# Fitting a minibinder to small redox-active disulfide protein 2

A site built from both helices and loops poses a chemical problem: a binder must match an uneven mix of nonpolar and polar groups while compensating for the water it displaces. Here that site belongs to a bacterial target, small redox-active disulfide protein 2, and the binder is an 88-residue miniprotein. All structures are computed, so every effect on binding is a prediction, not a measurement.

Target sequence: MQIKILGSGCKKCVTLGENTQAALASLGLEADVLKVTDFAEIAAHGVMSTPALAIDDKVVSVGKVLSADEVAALLKAR

Starting binder: PSFRSKSMRLFGMVEHLIRQMKAGRSAATLYRLHDEIVDYVKRAGLPENEVALLFVMIEDFIDDPSPDLFRAIEDEYRRFHARMMAML

The predicted pose of the binder on its target:
């Protein structure tokens, strides 16, 4: 499972990354968590707002800093 | 509304936002304008892939303003505008 944090590396993106790691730990899941900071690469995912979260190349959230519980819910719903 | 008229409205909205960025308006004001344009692009069925790079750059500017990023946004706007005009 590959998770991408799409965003320029701002504070919001760091927080989303931390919450994503916490969600994985709470579920006992392993994933490659990649930080995508290049504007052109971010835009190639079709997002217009950051931070964004993609799970196996499916964008599941845009433009908000999900809590660890919210990320965990998205992981369970996949 | 035609693709041409929708595109012209989009240009006006984006140009207005860029002017507000240059004027140093608050982050709250700039985000409100940014979000209105994103919503318009979706409702109008305009090509999101053509505008995405510009909007990600603008969002980063709102969070962390710099003159270099502002100039890069102006450059990307010109390219975005040219691409959209070629579709008319």
């Amino acid at each position: 499972m590959q998770i991408k944090i799409l965003g320029s590396g701002c504070k919001k993106c760091v927080t989303l990354g931390e919450n994503t790691q916490a969600a994985l730990a709470s579920l006992g899941l392993e994933a490659d968590v990649l930080k995508v900071t290049d504007f052109a690469e971010i835009a190639a995912h079709g997002v217009m707002s950051t931070p964004a979260l993609a799970i196996d190349d499916k964008v599941v959230s845009v433009g908000k800093v999900l809590s660890a519980d919210e990320v965990a819910a998205l992981l369970k719903a996949r | 509304p035609s693709f041409r008229s929708k595109s012209m409205r989009l240009f006006g909205m984006v140009e207005h936002l860029i002017r507000q960025m240059k004027a140093g308006r608050s982050a709250a004001t700039l985000y409100r304008l940014h979000d209105e344009i994103v919503d318009y692009v979706k409702r109008a069925g305009l090509p999101e892939n053509e505008v995405a790079l510009l909007f990600v750059m603008i969002e980063d500017f709102i969070d962390d303003p710099s003159p270099d990023l502002f100039r890069a946004i102006e450059d990307e706007y010109r390219r975005f505008h040219a691409r959209m005009m070629a579709m008319l």

Each step mutates the current lead, the best design so far. Initially this is the starting binder, which has no reliably modelled position on the target.

## Step 1: V51Y

Binder Val51 lies in helix 3, with no assignable contacts. Does V51Y favour or disfavour binding?

Result: It disfavours predicted binding, and valine stays. Tyrosine adds a large ring, but the variant's placement is also uncertain, so contacts cannot explain the decline.

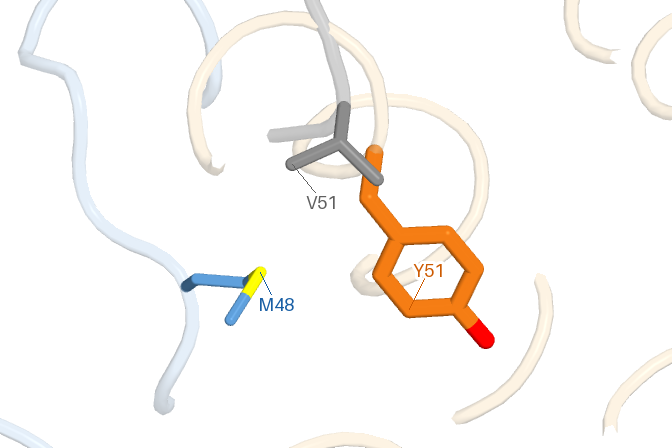
V51Y near target Met48, with the old side chain gray, the new one orange and the target residue blue. Each close-up shows one of several predicted models, with close polar atoms joined by dashes; the text goes by what most predictions agree on, which may be fewer bonds.

## Step 2: F55W

Binder Phe55, also in helix 3, has no established partner. What would you anticipate from enlarging its ring with F55W?

Result: A decline in predicted binding, so the mutation is dropped. Extra bulk may be unwelcome here, though no dependable complex supports that inference.

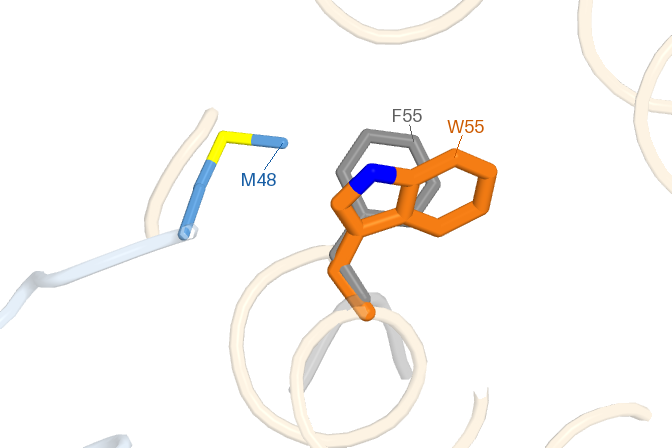
F55W beside target Met48.

## Step 3: A52L

Binder Ala52 is a small helix 3 residue whose contacts are undefined. Does the A52L variant outperform the current lead?

Result: No, it is predicted to underperform and is set aside. Its docking remains unresolved, so a shortage of room for leucine is only a possibility.

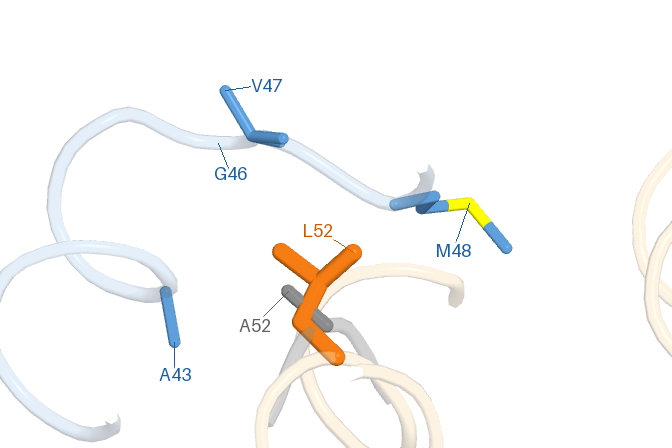
A52L with target Ala43, Gly46, Val47 and Met48.

## Step 4: L53R

Binder Leu53 in helix 3 likewise lacks trustworthy contacts. Does introducing a positive charge with L53R push affinity up or down?

Result: Down, by prediction, and leucine stays. The position may prefer a nonpolar group, but this variant cannot be placed reliably either.

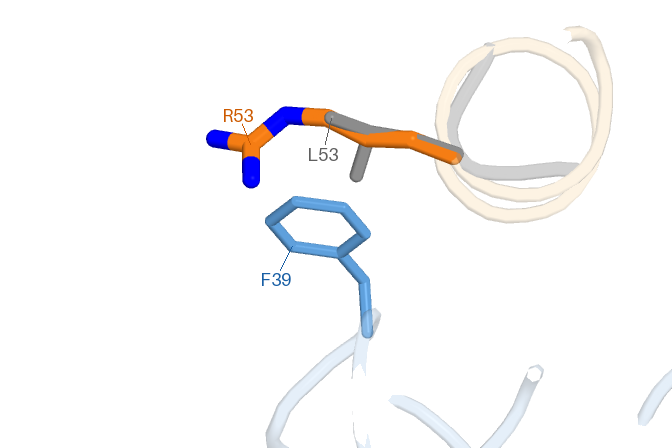
L53R near target Phe39, with the old binder laid onto the new pose.

## Step 5: E59Q+D60G

Binder Glu59 and Asp60 are acidic neighbours in helix 3, with no known target partners. Does E59Q+D60G make the binder weaker?

Result: It is predicted to be far stronger, in fact, and becomes the current lead. The complex is now well defined. Binder Gln59 rests against target Thr50 and hydrogen bonds to its backbone, while binder Gly60 grazes target Ser8 and Phe39. Removing two charges plausibly makes this surface easier to bury, although neither mutation can be credited alone.

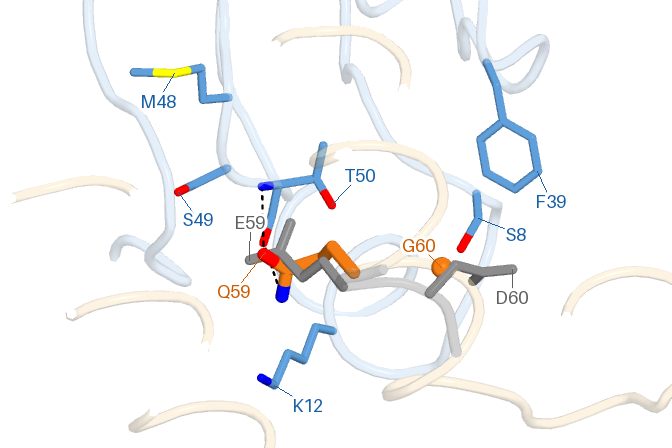
E59Q+D60G with target Ser8, Lys12, Phe39, Met48, Ser49 and Thr50.

## Step 6: F55A

In the current lead, Phe55 of helix 3 lies against target Met48. Is trimming it with F55A favourable or unfavourable for binding?

Result: It favours predicted binding and is carried forward. Ala55 still meets Met48, although binder Val56 loses contact with target Ala43. Since tryptophan also fared worse than phenylalanine, a small side chain probably leaves the methionine more room.

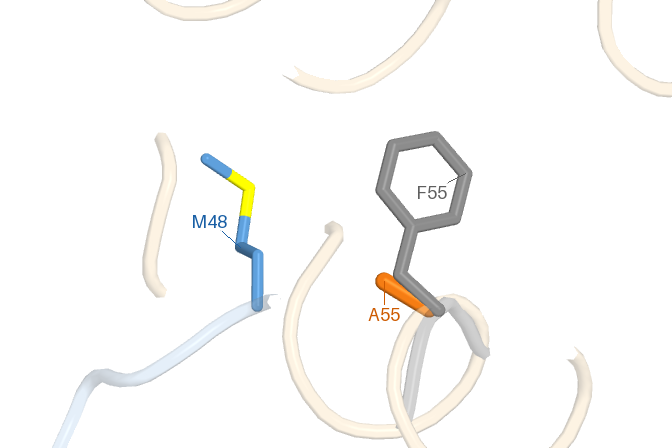
F55A beside target Met48.

## Step 7: A52I+L53Q

In binder helix 3, Ala52 touches target Ala43, and Leu53 touches target Phe39 and Ala43. What outcome would you expect from A52I+L53Q?

Result: A large decline in predicted binding, and neither mutation is kept. Ile52 reaches target Ala43, Gly46 and Met48, but Gln53 only brushes Phe39, Ala40 and Ala43. Binder Val56 regains Ala43 while losing target Val47 and Met48, and binder Val41 also loses Met48. Isoleucine may wedge the surfaces apart, glutamine may cover the nonpolar patch poorly, or both.

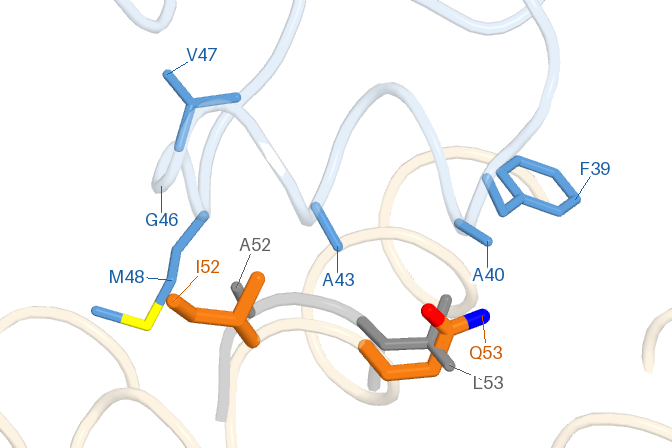
A52I+L53Q with target Phe39, Ala40, Ala43, Gly46, Val47 and Met48.

## Step 8: E48F+A55Y

Binder Glu48 and Ala55, both in helix 3, contact target Met48. Is it fair to say that E48F+A55Y outperforms the current lead?

Result: No, its computed binding is far worse, and it is discarded. Binder Phe48 spans target Gly46, Val47 and Met48, and Tyr55 still touches Met48. However, binder Lys42, Ala52 and Val56 lose target Met48, Ala43 and Val47, respectively. One or both rings probably displace neighbouring packing.

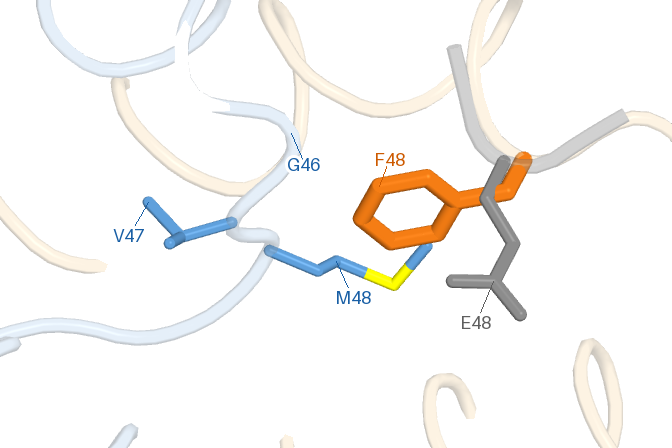
E48F with target Gly46, Val47 and Met48.

## Step 9: E48S

Binder Glu48 in helix 3 leans on target Met48. In your opinion, which way does E48S move affinity?

Result: Neither way, it seems from the prediction, so glutamate stays. Serine keeps the Met48 contact, suggesting that neither glutamate's charge nor its length is essential.

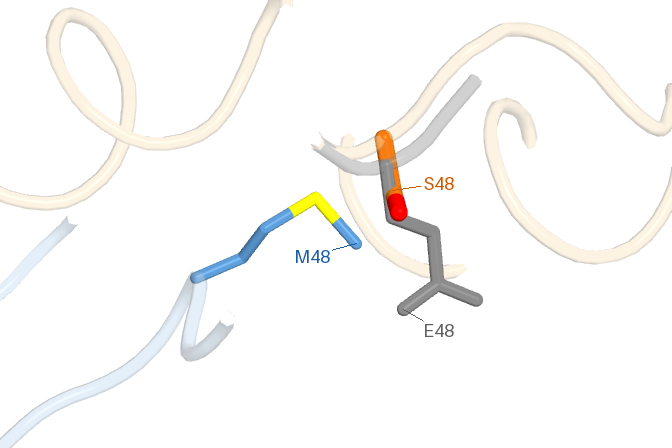
E48S beside target Met48.

## Step 10: Y40H

Binder Tyr40 in helix 2 makes no consistent contact with the target. Might Y40H weaken binding?

Result: Predicted binding is about equivalent, and tyrosine is retained. Histidine also finds no lasting partner, which probably explains why the exchange matters little.

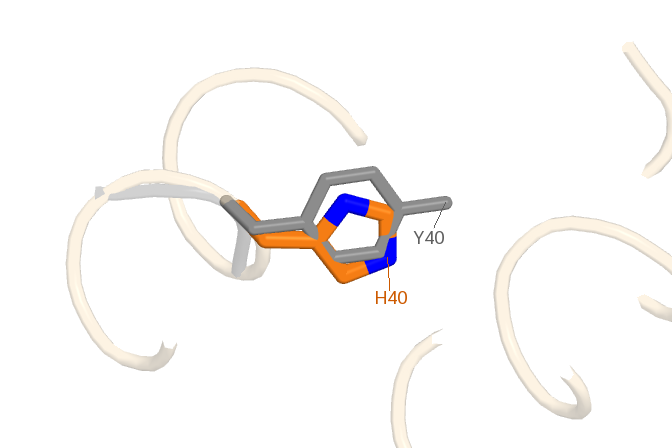
Y40H, with no target residue close enough to be drawn.

## Step 11: Y31Q

Binder Tyr31 in helix 2 only just reaches target Lys12. Does Y31Q help or hinder binding?

Result: It helps predicted binding and joins the current lead. Gln31 likewise skims Lys12, while binder Gln59 loses its hydrogen bond to the backbone of target Thr50. These contacts do not explain the gain, though a flexible polar group may suit this edge better than a ring.

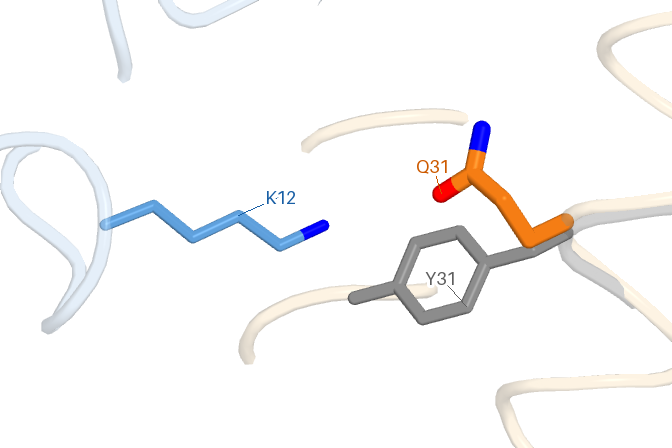
Y31Q near target Lys12.

## Step 12: M57W

Binder Met57 in helix 3 sits against target Phe39. If you tried M57W, what would you anticipate?

Result: A decline in modelled binding, so methionine stays. Trp57 still touches Phe39, and binder Val56 gains contact with target Ala43. Flexible methionine may fit around the target's ring more easily than a rigid indole does, and an added contact need not mean a better fit.

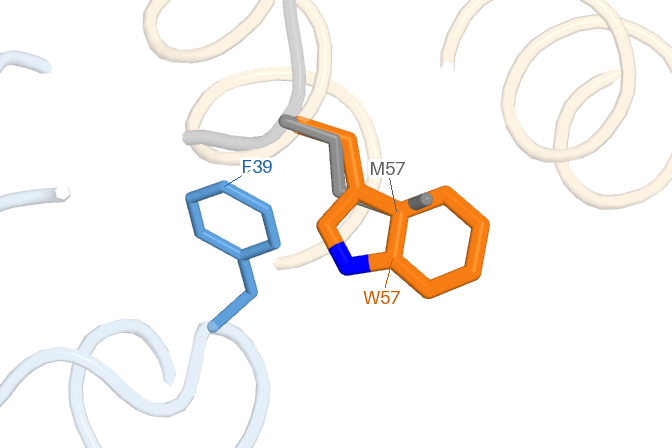
M57W beside target Phe39.

## Step 13: H34S

Binder His34 in helix 2 contacts target Ser49. Would the H34S variant outperform the current lead?

Result: No, predicted binding is on par, and histidine remains. The shorter Ser34 has no stable target contact, so the touch on Ser49 appears to contribute little.

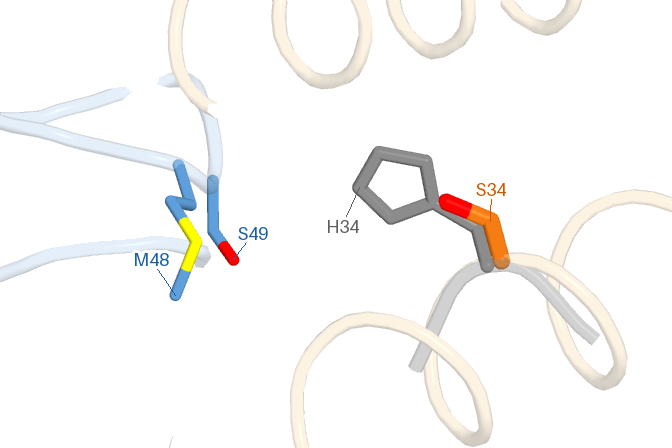
H34S with target Met48 and Ser49.

## Step 14: V56Y+Q59Y

In binder helix 3, Val56 contacts target Phe39, Ile42, Val47, Met48 and Thr50, while Gln59 touches Thr50. Does V56Y+Q59Y send affinity up or down?

Result: Far down, by prediction, and the pair is rejected. The binder no longer has a credible placement. Tyrosine probably overfills the space that valine occupies, but the mutation at position 59 may also be responsible.

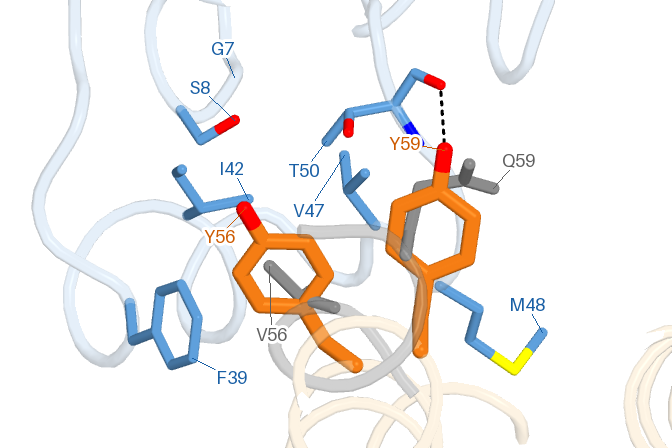
V56Y+Q59Y with target Gly7, Ser8, Phe39, Ile42, Val47, Met48 and Thr50.

## Step 15: P1N+A52S

Binder Pro1, in the terminal loop, has no persistent target contact, whereas Ala52 in helix 3 touches target Ala43. Can you tell whether P1N+A52S weakens binding?

Result: It is predicted to be roughly equivalent and is not adopted. Asn1 remains unengaged, while Ser52 keeps the Ala43 contact and adds a hydrogen bond to its backbone. That bond may merely repay the cost of stripping water from the hydroxyl.

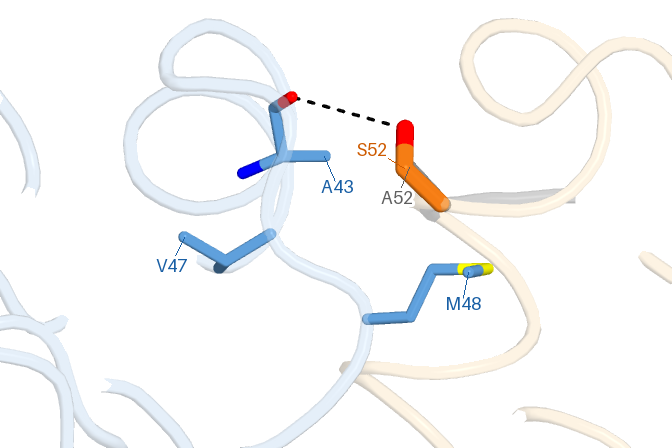
A52S with target Ala43, Val47 and Met48.

## Step 16: D64A

Binder Asp64 occupies a loop and has no regular partner on the target. Does D64A favour or disfavour binding?

Result: It is predicted to do neither, so aspartate stays. Ala64 is similarly unengaged. Binder His34 loses contact with target Ser49, again suggesting that this contact is dispensable.

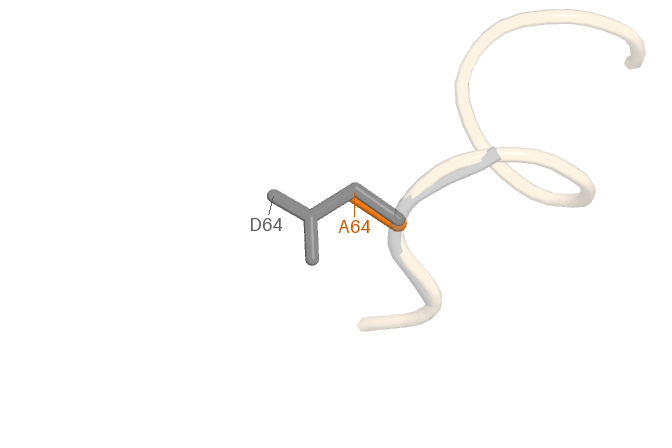
D64A, with no target residue near enough to be shown.

## Step 17: Q31D

Binder Gln31 in helix 2 lightly touches target Lys12. What would you expect from introducing a negative charge with Q31D?

Result: Essentially no change in predicted binding, and glutamine is kept. Asp31 only grazes Lys12 and forms no salt bridge. Opposite charges may gain little from so marginal an encounter.

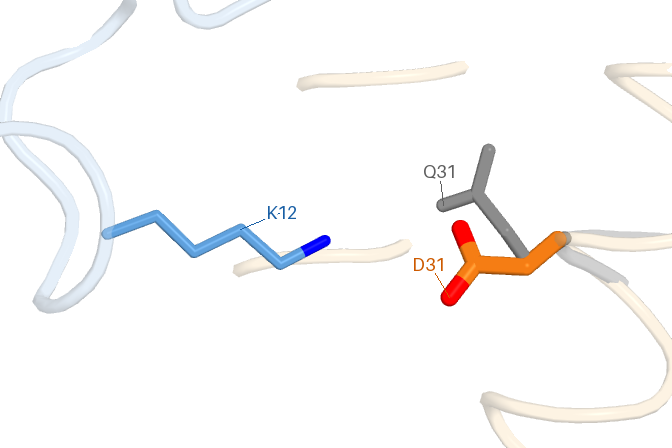
Q31D near target Lys12.

## The design carrying Y31Q+F55A+E59Q+D60G

The best design overall combines the mutations from steps 5, 6 and 11. It is predicted to bind far better than the starting binder, with a confidently modelled interface.

Final binder: PSFRSKSMRLFGMVEHLIRQMKAGRSAATLQRLHDEIVDYVKRAGLPENEVALLAVMIQGFIDDPSPDLFRAIEDEYRRFHARMMAML

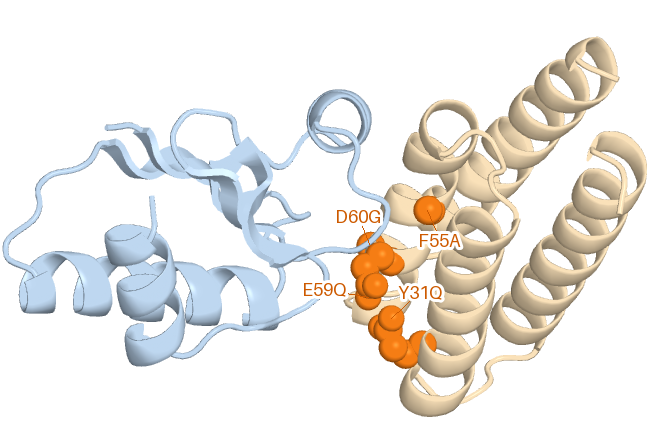
The final complex, with the target pale blue, the binder pale orange and side chains that differ from the start as orange spheres.

## What this target wants from a binder

The predictions favour a closely fitted nonpolar face on binder helix 3. At its centre, compact Val56 meets target Phe39, Ile42, Val47, Met48 and Thr50. Binder Leu53, Met57 and Leu69 cover target Phe39, while binder Ala52 and Leu53 meet target Ala43. Target Met48 is surrounded by binder Val38, Val41, Lys42, Glu48, Val51 and Ala55. Small side chains appear to suit this face at position 55 (alanine) and position 52 (alanine or serine).

Further along the binder, the predictions favour uncharged Gln59 and Gly60 as a pair over two acids, and glutamine or aspartate over tyrosine at position 31. Binder Asp63 touches target Cys10 and forms a salt bridge with target Lys12, although no step tests its value. Binder positions 34, 40 and 64 tolerate the substitutions tried, as position 48 does serine.

The main thing to avoid is added bulk along helix 3. Variants with larger side chains at 48, 51, 52, 55, 56, 57 or 59 all lose predicted affinity, though 48, 56 and 59 are enlarged only in pairs. Both variants with a polar or charged residue at 53 also fare worse, so the predictions favour keeping that position nonpolar.